# An antibody Fv against an archaeal AB hydrolase-1 domain-containing protein

The surface covered by the binder comprised a lysine-rich helix, the loop following it, and nearby parts of the target's N- and C-terminal segments. The target was an AB hydrolase-1 domain-containing protein from Archaea, and the binder was an antibody Fv.

Target sequence: MASINSFDNTKIHYVSHKSIKDTIIFVHGWPHNHTVWNREIKHFSGKGWGIIALDLRGHGMSGKPATKSAYKMENFARDIKELIVKNKVKNPILVGHSFGGMVLLKFEELFP

Starting Fv: VH: EVKLDETGGGLVQPGRPMKLSCVASGFTISSDYINWVRQSPEKGLEWVAQIQIKKFKYETYYSDSVKGRFTISRDDSKSSVYLQMNNLRAEDMGIYYCTSDDYYLEYWGQGTLVTVSA VL: DVVMTQTPLSLPVSLGDQASISCRSSQSLQDDYIDGDLHWYLQKPGQSPKLLIYKVSNRFSGVPDRFSGSGSGTDFTLKISRVEAEDLGVYFCSQDDRYSYTFGGGTKLEIK

Backbone model:
Amino acid sequence: MASINSFDNTKIHYVSHKSIKDTIIFVHGWPHNHTVWNREIKHFSGKGWGIIALDLRGHGMSGKPATKSAYKMENFARDIKELIVKNKVKNPILVGHSFGGMVLLKFEELFP
Amino acid sequence: EVKLDETGGGLVQPGRPMKLSCVASGFTISSDYINWVRQSPEKGLEWVAQIQIKKFKYETYYSDSVKGRFTISRDDSKSSVYLQMNNLRAEDMGIYYCTSDDYYLEYWGQGTLVTVSA
Amino acid sequence: DVVMTQTPLSLPVSLGDQASISCRSSQSLQDDYIDGDLHWYLQKPGQSPKLLIYKVSNRFSGVPDRFSGSGSGTDFTLKISRVEAEDLGVYFCSQDDRYSYTFGGGTKLEIK
């Protein structure tokens, strides 16, 4: 279990496993948290893959800023960037569900 | 075998420029965050600069002691990272290492010596 | 800015002794909720630094298990359970904030 303070000091809670293989980043949808990925986390970490699975801002054990502007799609996407840099991820493999998929589309738009 | 090979050091007069090169082999540099770290007897190890991966538009970060004077850059097609050092000062003397940053500065080159003297 | 302070500056030992090296950060690393961003390196005479321990307690590949790291907050320790001749040199700690590194001043491990 880990956390970072993101670019705007919002706490982002996550689980991670570092490995020689590329890292898979799992992004949950509303209103869940990273634990929806527990089976995938066990499976892929057991196969030697790197893993990151976060609680999105406003969810789970992550910070829940009160202002509407804190929940812009670009802020969700920038949280992903901060986790990638924190964990020195080279070639992220991005997996998203529902709203998490929308976050990842924004992430790819901002960081093509 | 992972290797980083720094070149371009030598003797330089204060106020003059110098360019260091780092060539990587045995891994794919284009996916890596790369740093320059220098070492002197007086200051020990001192982080100098970082360059981010292509996905983050090769963003760069510098220690306050070198901001405005040094520029880190990369050419992934040549597996190379560079440090352009302008307006060199005596406090810039030292051995300059380039380092990989997949496991937090896990591979270092042999270093290249920069001597600043009138 | 974070300042890393190492003690002692010099640590004389006999081969086979246990050794303990301290690193203190000027700011707490506990906001990350993991073992922090603290790393340990060994520089043997005439060589470049080499990574020993990353993120407080994780041994890098090929590092003997006689090396262990621990700590939290501002106080971190590197222990060597039985010093061997190949362990002699200067030990550095460092802290990273995703974008930069700060190093301690070093601890020289040397024969009495």
């Amino acid at each position: 279990m880990a956390s970072i303070n993101s670019f705007d000091n919002t706490k982002i809670h996550y689980v991670s496993h570092k490995s020689i293989k590329d890292t898979i980043i799992f992004v949950h949808g509303w209103p869940h948290n990273h634990t929806v990925w527990n089976r995938e986390i066990k499976h892929f970490s057991g196969k030697g893959w790197g893993i990151i699975a976060l609680d999105l801002r406003g969810h789970g054990m992550s910070g829940k800023p009160a202002t509407k502007s804190a929940y812009k799609m670009e802020n969700f996407a920038r949280d992903i960037k901060e986790l990638i840099v924190k964990n020195k991820v080279k070639n992220p493999i991005l997996v998203g569900h529902s709203f998490g998929g929308m976050v990842l589309l924004k992430f790819e738009e901002l960081f093509p | 075998e992972v290797k980083l090979d720094e070149t371009g050091g030598g003797l330089v007069q204060p106020g003059r420029p110098m360019k260091l090169s780092c060539v990587a082999s045995g891994f794919t540099i284009s996916s890596d965050y790369i740093n320059w770290v220098r070492q002197s007897p007086e200051k020990g190890l001192e982080w100098v600069a970082q360059i981010q991966i292509k996905k983050f538009k090769y963003e760069t970060y510098y220690s306050d002691s070198v901001k405005g004077r040094f520029t880190i850059s990369r050419d992934d097609s040549k597996s190379s990272v560079y440090l352009q050092m302008n307006n060199l000062r005596a406090e810039d003397m030292g051995i300059y290492y380039c380092t990989s940053d997949d496991y937090y500065l896990e591979y270092w080159g042999q270093g290249t010596l920069v001597t600043v003297s009138a | 800015d974070v300042v890393m302070t190492q003690t002692p500056l010099s640590l004389p030992v006999s081969l086979g002794d246990q050794a303990s090296i301290s690193c203190r950060s000027s700011q707490s690393l506990q906001d990350d909720y993991i073992d922090g961003d603290l790393h340990w390196y060994l520089q043997k005479p005439g060589q470049s630094p080499k990574l020993l321990i990353y993120k407080v307690s994780n041994r890098f590949s090929g590092v003997p298990d006689r090396f262990s790291g621990s700590g939290s907050g501002t106080d971190f320790t590197l222990k060597i359970s039985r010093v061997e001749a190949e362990d002699l040199g200067v030990y550095f700690c460092s802290q990273d904030d995703r974008y930069s590194y700060t190093f301690g001043g070093g601890t020289k491990l040397e024969i009495k």

The prefixes H: and L: mark the binder's heavy and light chains, while target residues carry none. Numbering is sequential along each chain. All structures and effects were computed rather than measured, each effect coming from a comparison of predicted interfaces. Every round edited the best design so far, called the parent sequence.

## The light-chain loops and the central helix

Round 1 tested L:I34L + L:Y99R. L:I34 had no stable contact, whereas L:Y99 hydrogen-bonded to E82 and lay against V85. When these edits were made, predicted binding went down, and the parent sequence was kept. L:L34 reached M1 and A2, and L:R99 formed a salt bridge with E82 but left V85. The new charge pair may not have repaid that lost packing, or the departure of H:S31 from K90 and N91.

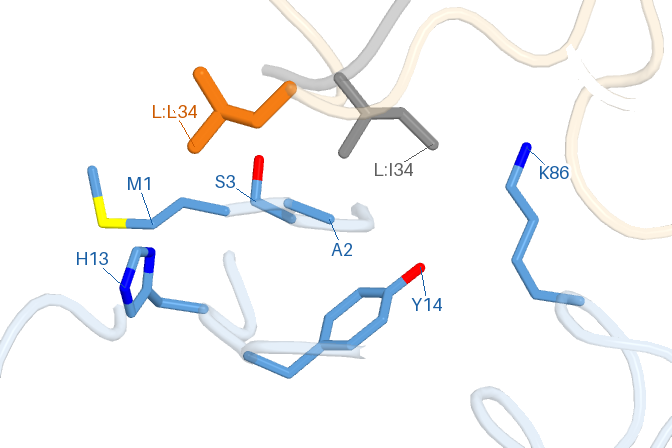
L:I34L near M1, A2 and S3, with the old side chain in gray, the new one in orange and target residues in blue. In every panel, a dashed line is a polar contact in that particular model; the text goes by what most predictions agree on, which may be fewer bonds.

Round 2 combined H:Y103E + L:Y33D + L:R98I. H:Y103 touched K18 and bonded to the S19 and I20 backbone, and L:Y33 rested on A2. L:R98 paired with E82, hydrogen-bonded to N5 and K88, and lay along V85 and K86. Relative to the parent sequence, the variant was a better predicted binder, and it was carried forward. In a shifted pose, L:I98 nestled among I4, E82, V85 and K86, while H:E103 and L:D33 made little or no contact. A branched hydrocarbon plausibly suited this patch, although new CDR-H2 bonds to R78, K81 and L110 may also have helped.

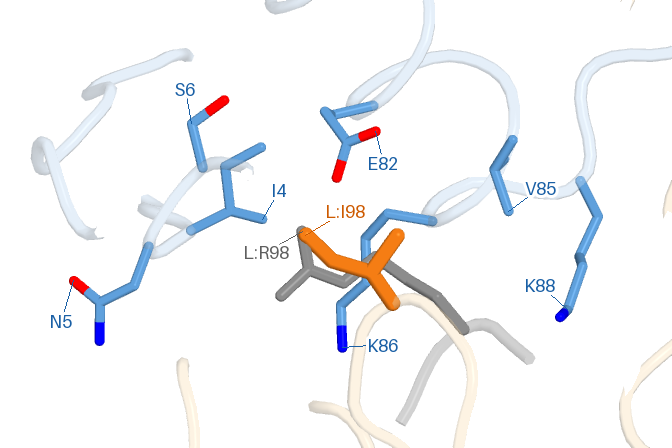
L:R98I with I4, N5, E82, V85 and K86.

Round 3 introduced H:I34M + L:D33E + L:I98Y. H:I34 had no regular partner, L:D33 grazed M1 and S16, and L:I98 sat between I4 and the helix. With these edits, modelled affinity fell sharply, and they were discarded. H:M34 and L:E33 remained marginal, and L:Y98 touched only N5, suggesting that its ring was too large for the isoleucine's site.

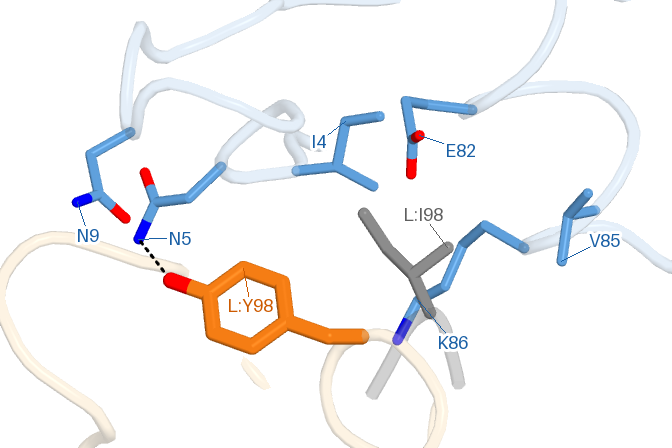
L:I98Y with I4, N5, N9, E82, V85 and K86.

## CDR-H2 and the neighbouring loops

Round 4 applied H:F56D + H:Y104S + L:I98Y. H:F56 was surrounded by K81, I84, V85, F107 and F111, H:Y104 leaned on K88, and L:I98 contacted I4 and the helix. Per the model, the combination probably lowered affinity greatly, and it was dropped. No reliable pose emerged, so new contacts could not be assigned. Placing a carboxylate in a largely nonpolar pocket was one likely cost.

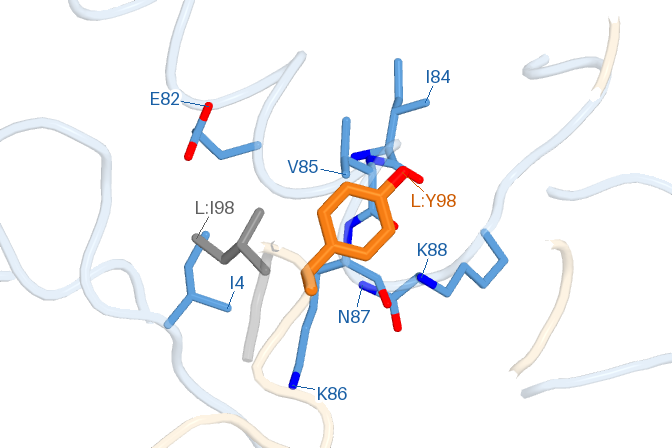
L:I98Y, with the variant laid onto the earlier design's pose, beside I4, E82, V85 and K86.

Round 5 examined H:K57E + H:Y104F + L:Y99F. H:K57 bonded to the L110 backbone, H:Y104 touched K88, and L:Y99 both packed against and hydrogen-bonded to E82. Once the edits were made, predicted binding went down steeply, leaving the parent sequence in place. The binder could not be positioned with confidence. The charge reversal or the missing tyrosine hydroxyls could have been responsible.

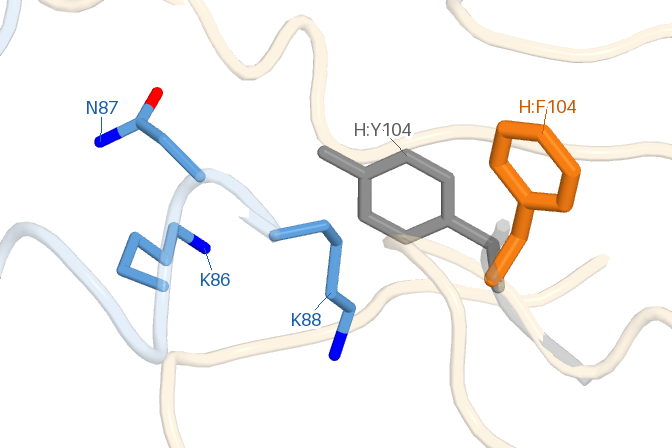
H:Y104F, with the variant superimposed on the earlier design's pose, beside K86, N87 and K88.

Round 6 tested H:K57V + L:Q30V + L:D32I. H:K57 held its bond to L110, L:Q30 had no lasting contact, and L:D32 touched M1. Compared with the parent sequence, the result was a poorer predicted binder and was set aside. H:V57 only brushed L110 and F111, neither new light-chain residue engaged the target, and L:D96 lost its backbone bond to K86. The nonpolar replacements apparently gave up interactions without finding useful packing.

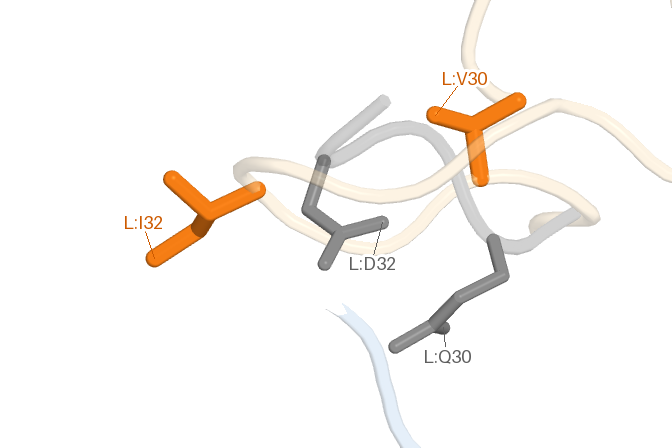
L:D32I and L:Q30V, with the old binder laid onto the new pose and no target residue near enough to be drawn.

Round 7 combined H:Q50I + H:F56Y + L:Q30Y. H:Q50 skimmed V85, H:F56 filled the pocket beside F107 and F111, and L:Q30 lacked a partner. With this set, expected affinity fell substantially, and the parent sequence stood. The pose was too uncertain to explain the loss, though burying a hydroxyl in that pocket may have been unfavourable.

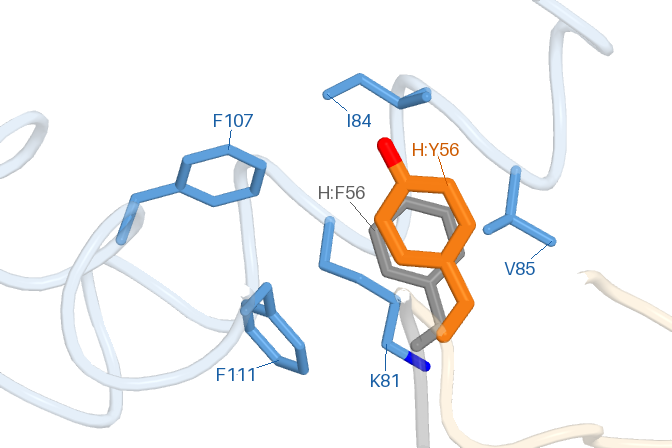
H:F56Y with K81, I84, V85, F107 and F111.

Round 8 introduced H:Q52L + H:D102N. H:Q52 hydrogen-bonded to K81, and H:D102 lay against K90 in a salt bridge. According to the model, the pair probably boosted affinity, and both edits entered the parent sequence. H:L52 now packed against V85, while H:N102 stayed on K90 without the charge pairing. Added hydrophobic contact may have outweighed polar bonds for which water competes.

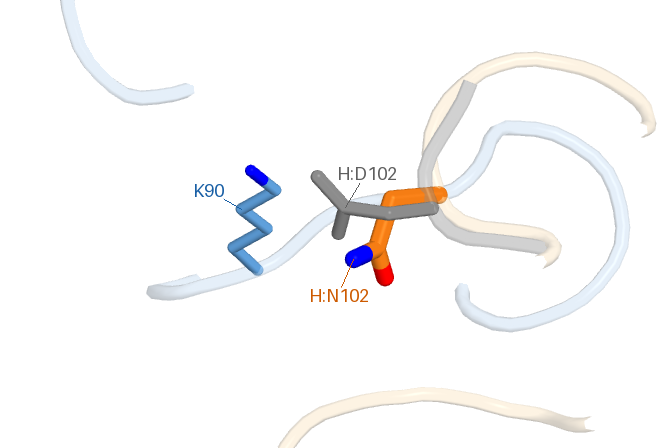
H:D102N beside K90.

## The helix face and its flanks

Round 9 applied H:K55N + L:I98V + L:Y101F. H:K55 stretched across F107 and F111, paired with E108 and bonded to the F111 backbone. L:I98 spanned I4 and the helix, and L:Y101 grazed K88. When these edits were made, computed binding went down markedly, and none was retained. H:N55 offered only a bond to the P112 backbone, L:V98 no longer reached I4, and L:F101 remained peripheral. The shorter side chains probably lacked the necessary reach, and H:Y104 also lost hold of K86 and K88.

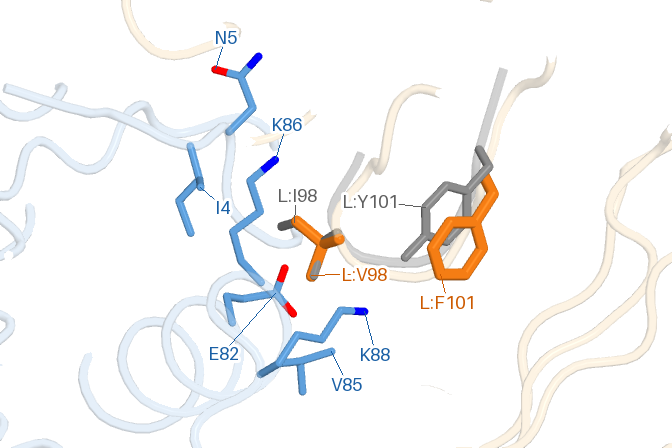
L:I98V and L:Y101F with I4, E82, V85, K86 and K88.

Round 10 examined H:Y33R + H:F56W. Both original rings touched V85, with H:F56 also meeting K81, I84, F107 and F111. Against the parent sequence, this was a much poorer predicted binder, and it was rejected. H:W56 kept the same neighbours, but H:R33 scarcely met V85. H:L52 also left V85, H:K55 left F107, and H:D101 lost its salt bridge to K88. The larger ring, or an added positive charge near the target's lysines, may have disturbed the surrounding fit.

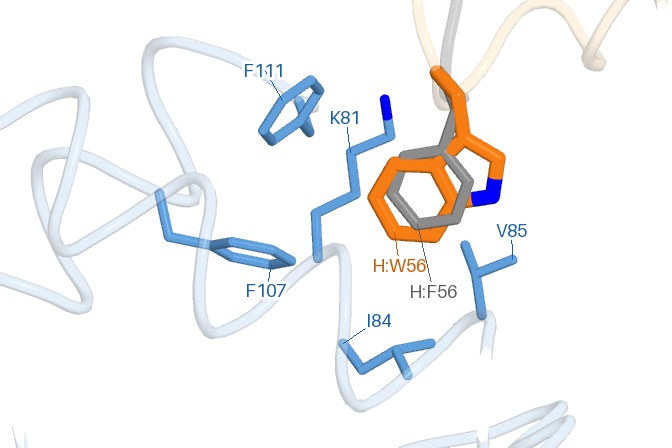
H:F56W among K81, I84, V85, F107 and F111.

Round 11 tested H:N102D + L:I34F + L:I98R. H:N102 rested on K90, L:I34 had no consistent contact, and L:I98 touched I4, E82, V85 and K86. With these edits, predicted affinity fell, and the parent sequence was unchanged. The reversions restored salt bridges to K90 and E82, and L:F34 brushed N5, but position L:98 lost I4 and L:D96 lost its salt bridge to K86. As in rounds 2 and 8, charge pairing at the reverted positions seemed to offer no net advantage.

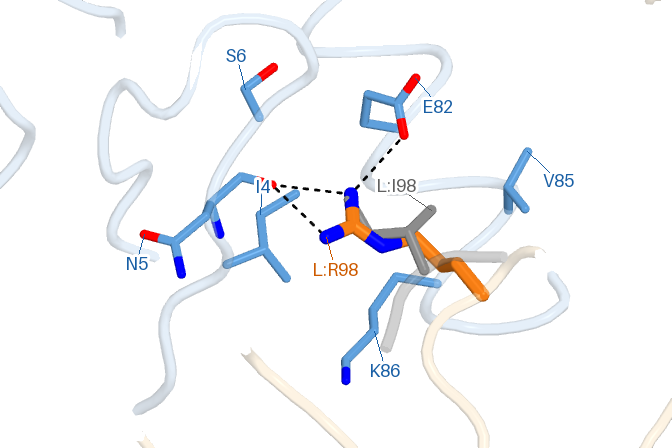
L:I98R with I4, N5, E82, V85 and K86.

Round 12 combined H:Y104N + L:D96N + L:I98F. H:Y104 bonded to the K86 backbone and lay on K88, L:D96 held K86 through backbone and charge interactions, and L:I98 occupied its site beside I4. The model indicated that affinity was probably much lower, so the edits were abandoned. Both asparagines merely grazed K88, and L:F98 met N5 and K86 but not I4 or V85. A looser hold on K86 and another ill-fitting ring at L:98 were both plausible causes.

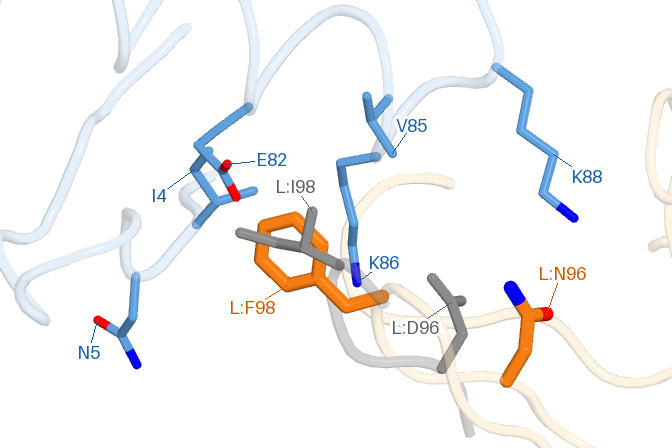
L:I98F and L:D96N with I4, N5, V85, K86 and K88.

## The lysine-rich loop and the N-terminal edge

Round 13 introduced H:L52P + L:D32R + L:D96Y. The original residues respectively packed against V85, touched and bonded to M1, and paired with K86. After these edits, predicted binding went down considerably, and the parent sequence was retained. The pose moved, H:P52 lost V85, and L:R32 only skimmed S3 and N5. L:Y96 hydrogen-bonded to V85, K86 and K88, which apparently did not make up for the lost salt bridge and leucine packing.

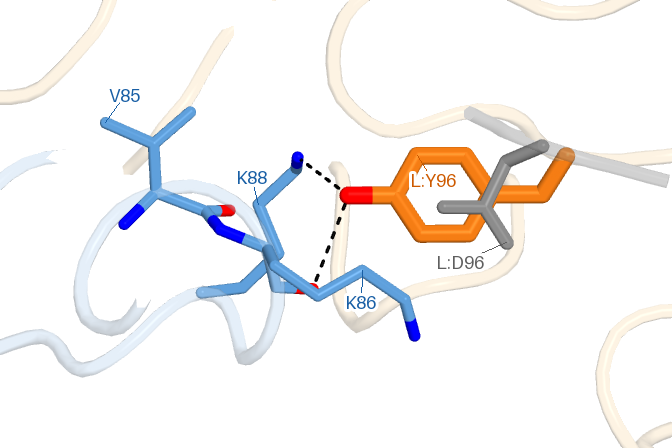
L:D96Y with V85, K86 and K88.

Round 14 applied H:D101T + H:L105N + L:I34S. H:D101 formed a salt bridge with K88, while the other residues had no persistent contacts. Relative to the parent sequence, the variant was a better predicted binder and was adopted. H:T101 hardly reached K88, H:N105 stayed out of contact, and L:S34 settled against A2. H:S31 regained K90, H:E103 bonded to K18 despite approaching the like-charged D22, and H:Y104 left K86 and K88. The edited residues' own contacts did not readily explain the gain, which may have come from a rearrangement of CDR-H3.

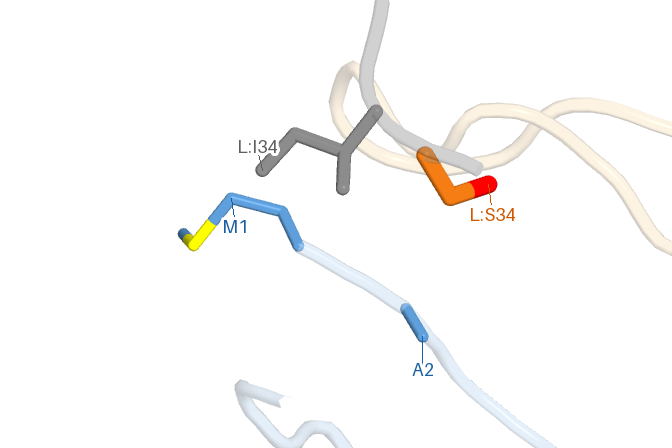
L:I34S beside M1 and A2, with the old binder laid onto the new pose.

## The interface as a whole

The best design was that of round 14, which also carried the edits of rounds 2 and 8. It was predicted to bind far better than the starting Fv, with a confidently modelled interface.

Final Fv: VH: EVKLDETGGGLVQPGRPMKLSCVASGFTISSDYINWVRQSPEKGLEWVAQILIKKFKYETYYSDSVKGRFTISRDDSKSSVYLQMNNLRAEDMGIYYCTSTNEYNEYWGQGTLVTVSA VL: DVVMTQTPLSLPVSLGDQASISCRSSQSLQDDDSDGDLHWYLQKPGQSPKLLIYKVSNRFSGVPDRFSGSGSGTDFTLKISRVEAEDLGVYFCSQDDIYSYTFGGGTKLEIK

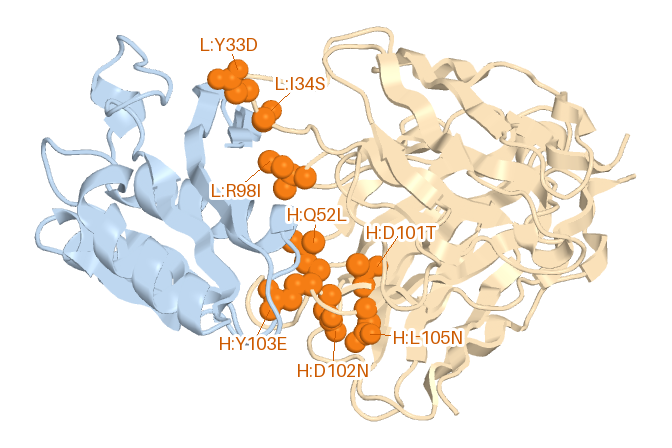
The final complex, with the target in pale blue, the binder in pale orange and side chains that differ from the start as orange spheres.

Because edits always came in groups, the preferences at single positions remained inferences. The predictions favoured closely fitted hydrophobic cover around V85, supplied by H:Y33, H:L52, L:Y99, phenylalanine at H:56 reaching F107 and F111, and isoleucine at L:98 reaching I4. Around this core they favoured complementary charges, with H:K55 facing E108, H:E59 facing K81, and L:D37 and L:D96 facing K86. Neutral polar residues sufficed at H:101 and H:102, while the tyrosine at H:104 ended up against K21, D22 and K90.

The predictions disfavoured combinations that placed an aromatic, arginine or the shorter valine at L:98, changed the size or polarity of H:F56, or replaced H:K55, H:K57, H:Y104, L:D96 or L:Y99. Overall, they favoured preserving the fit against the helix over adding salt bridges at its expense.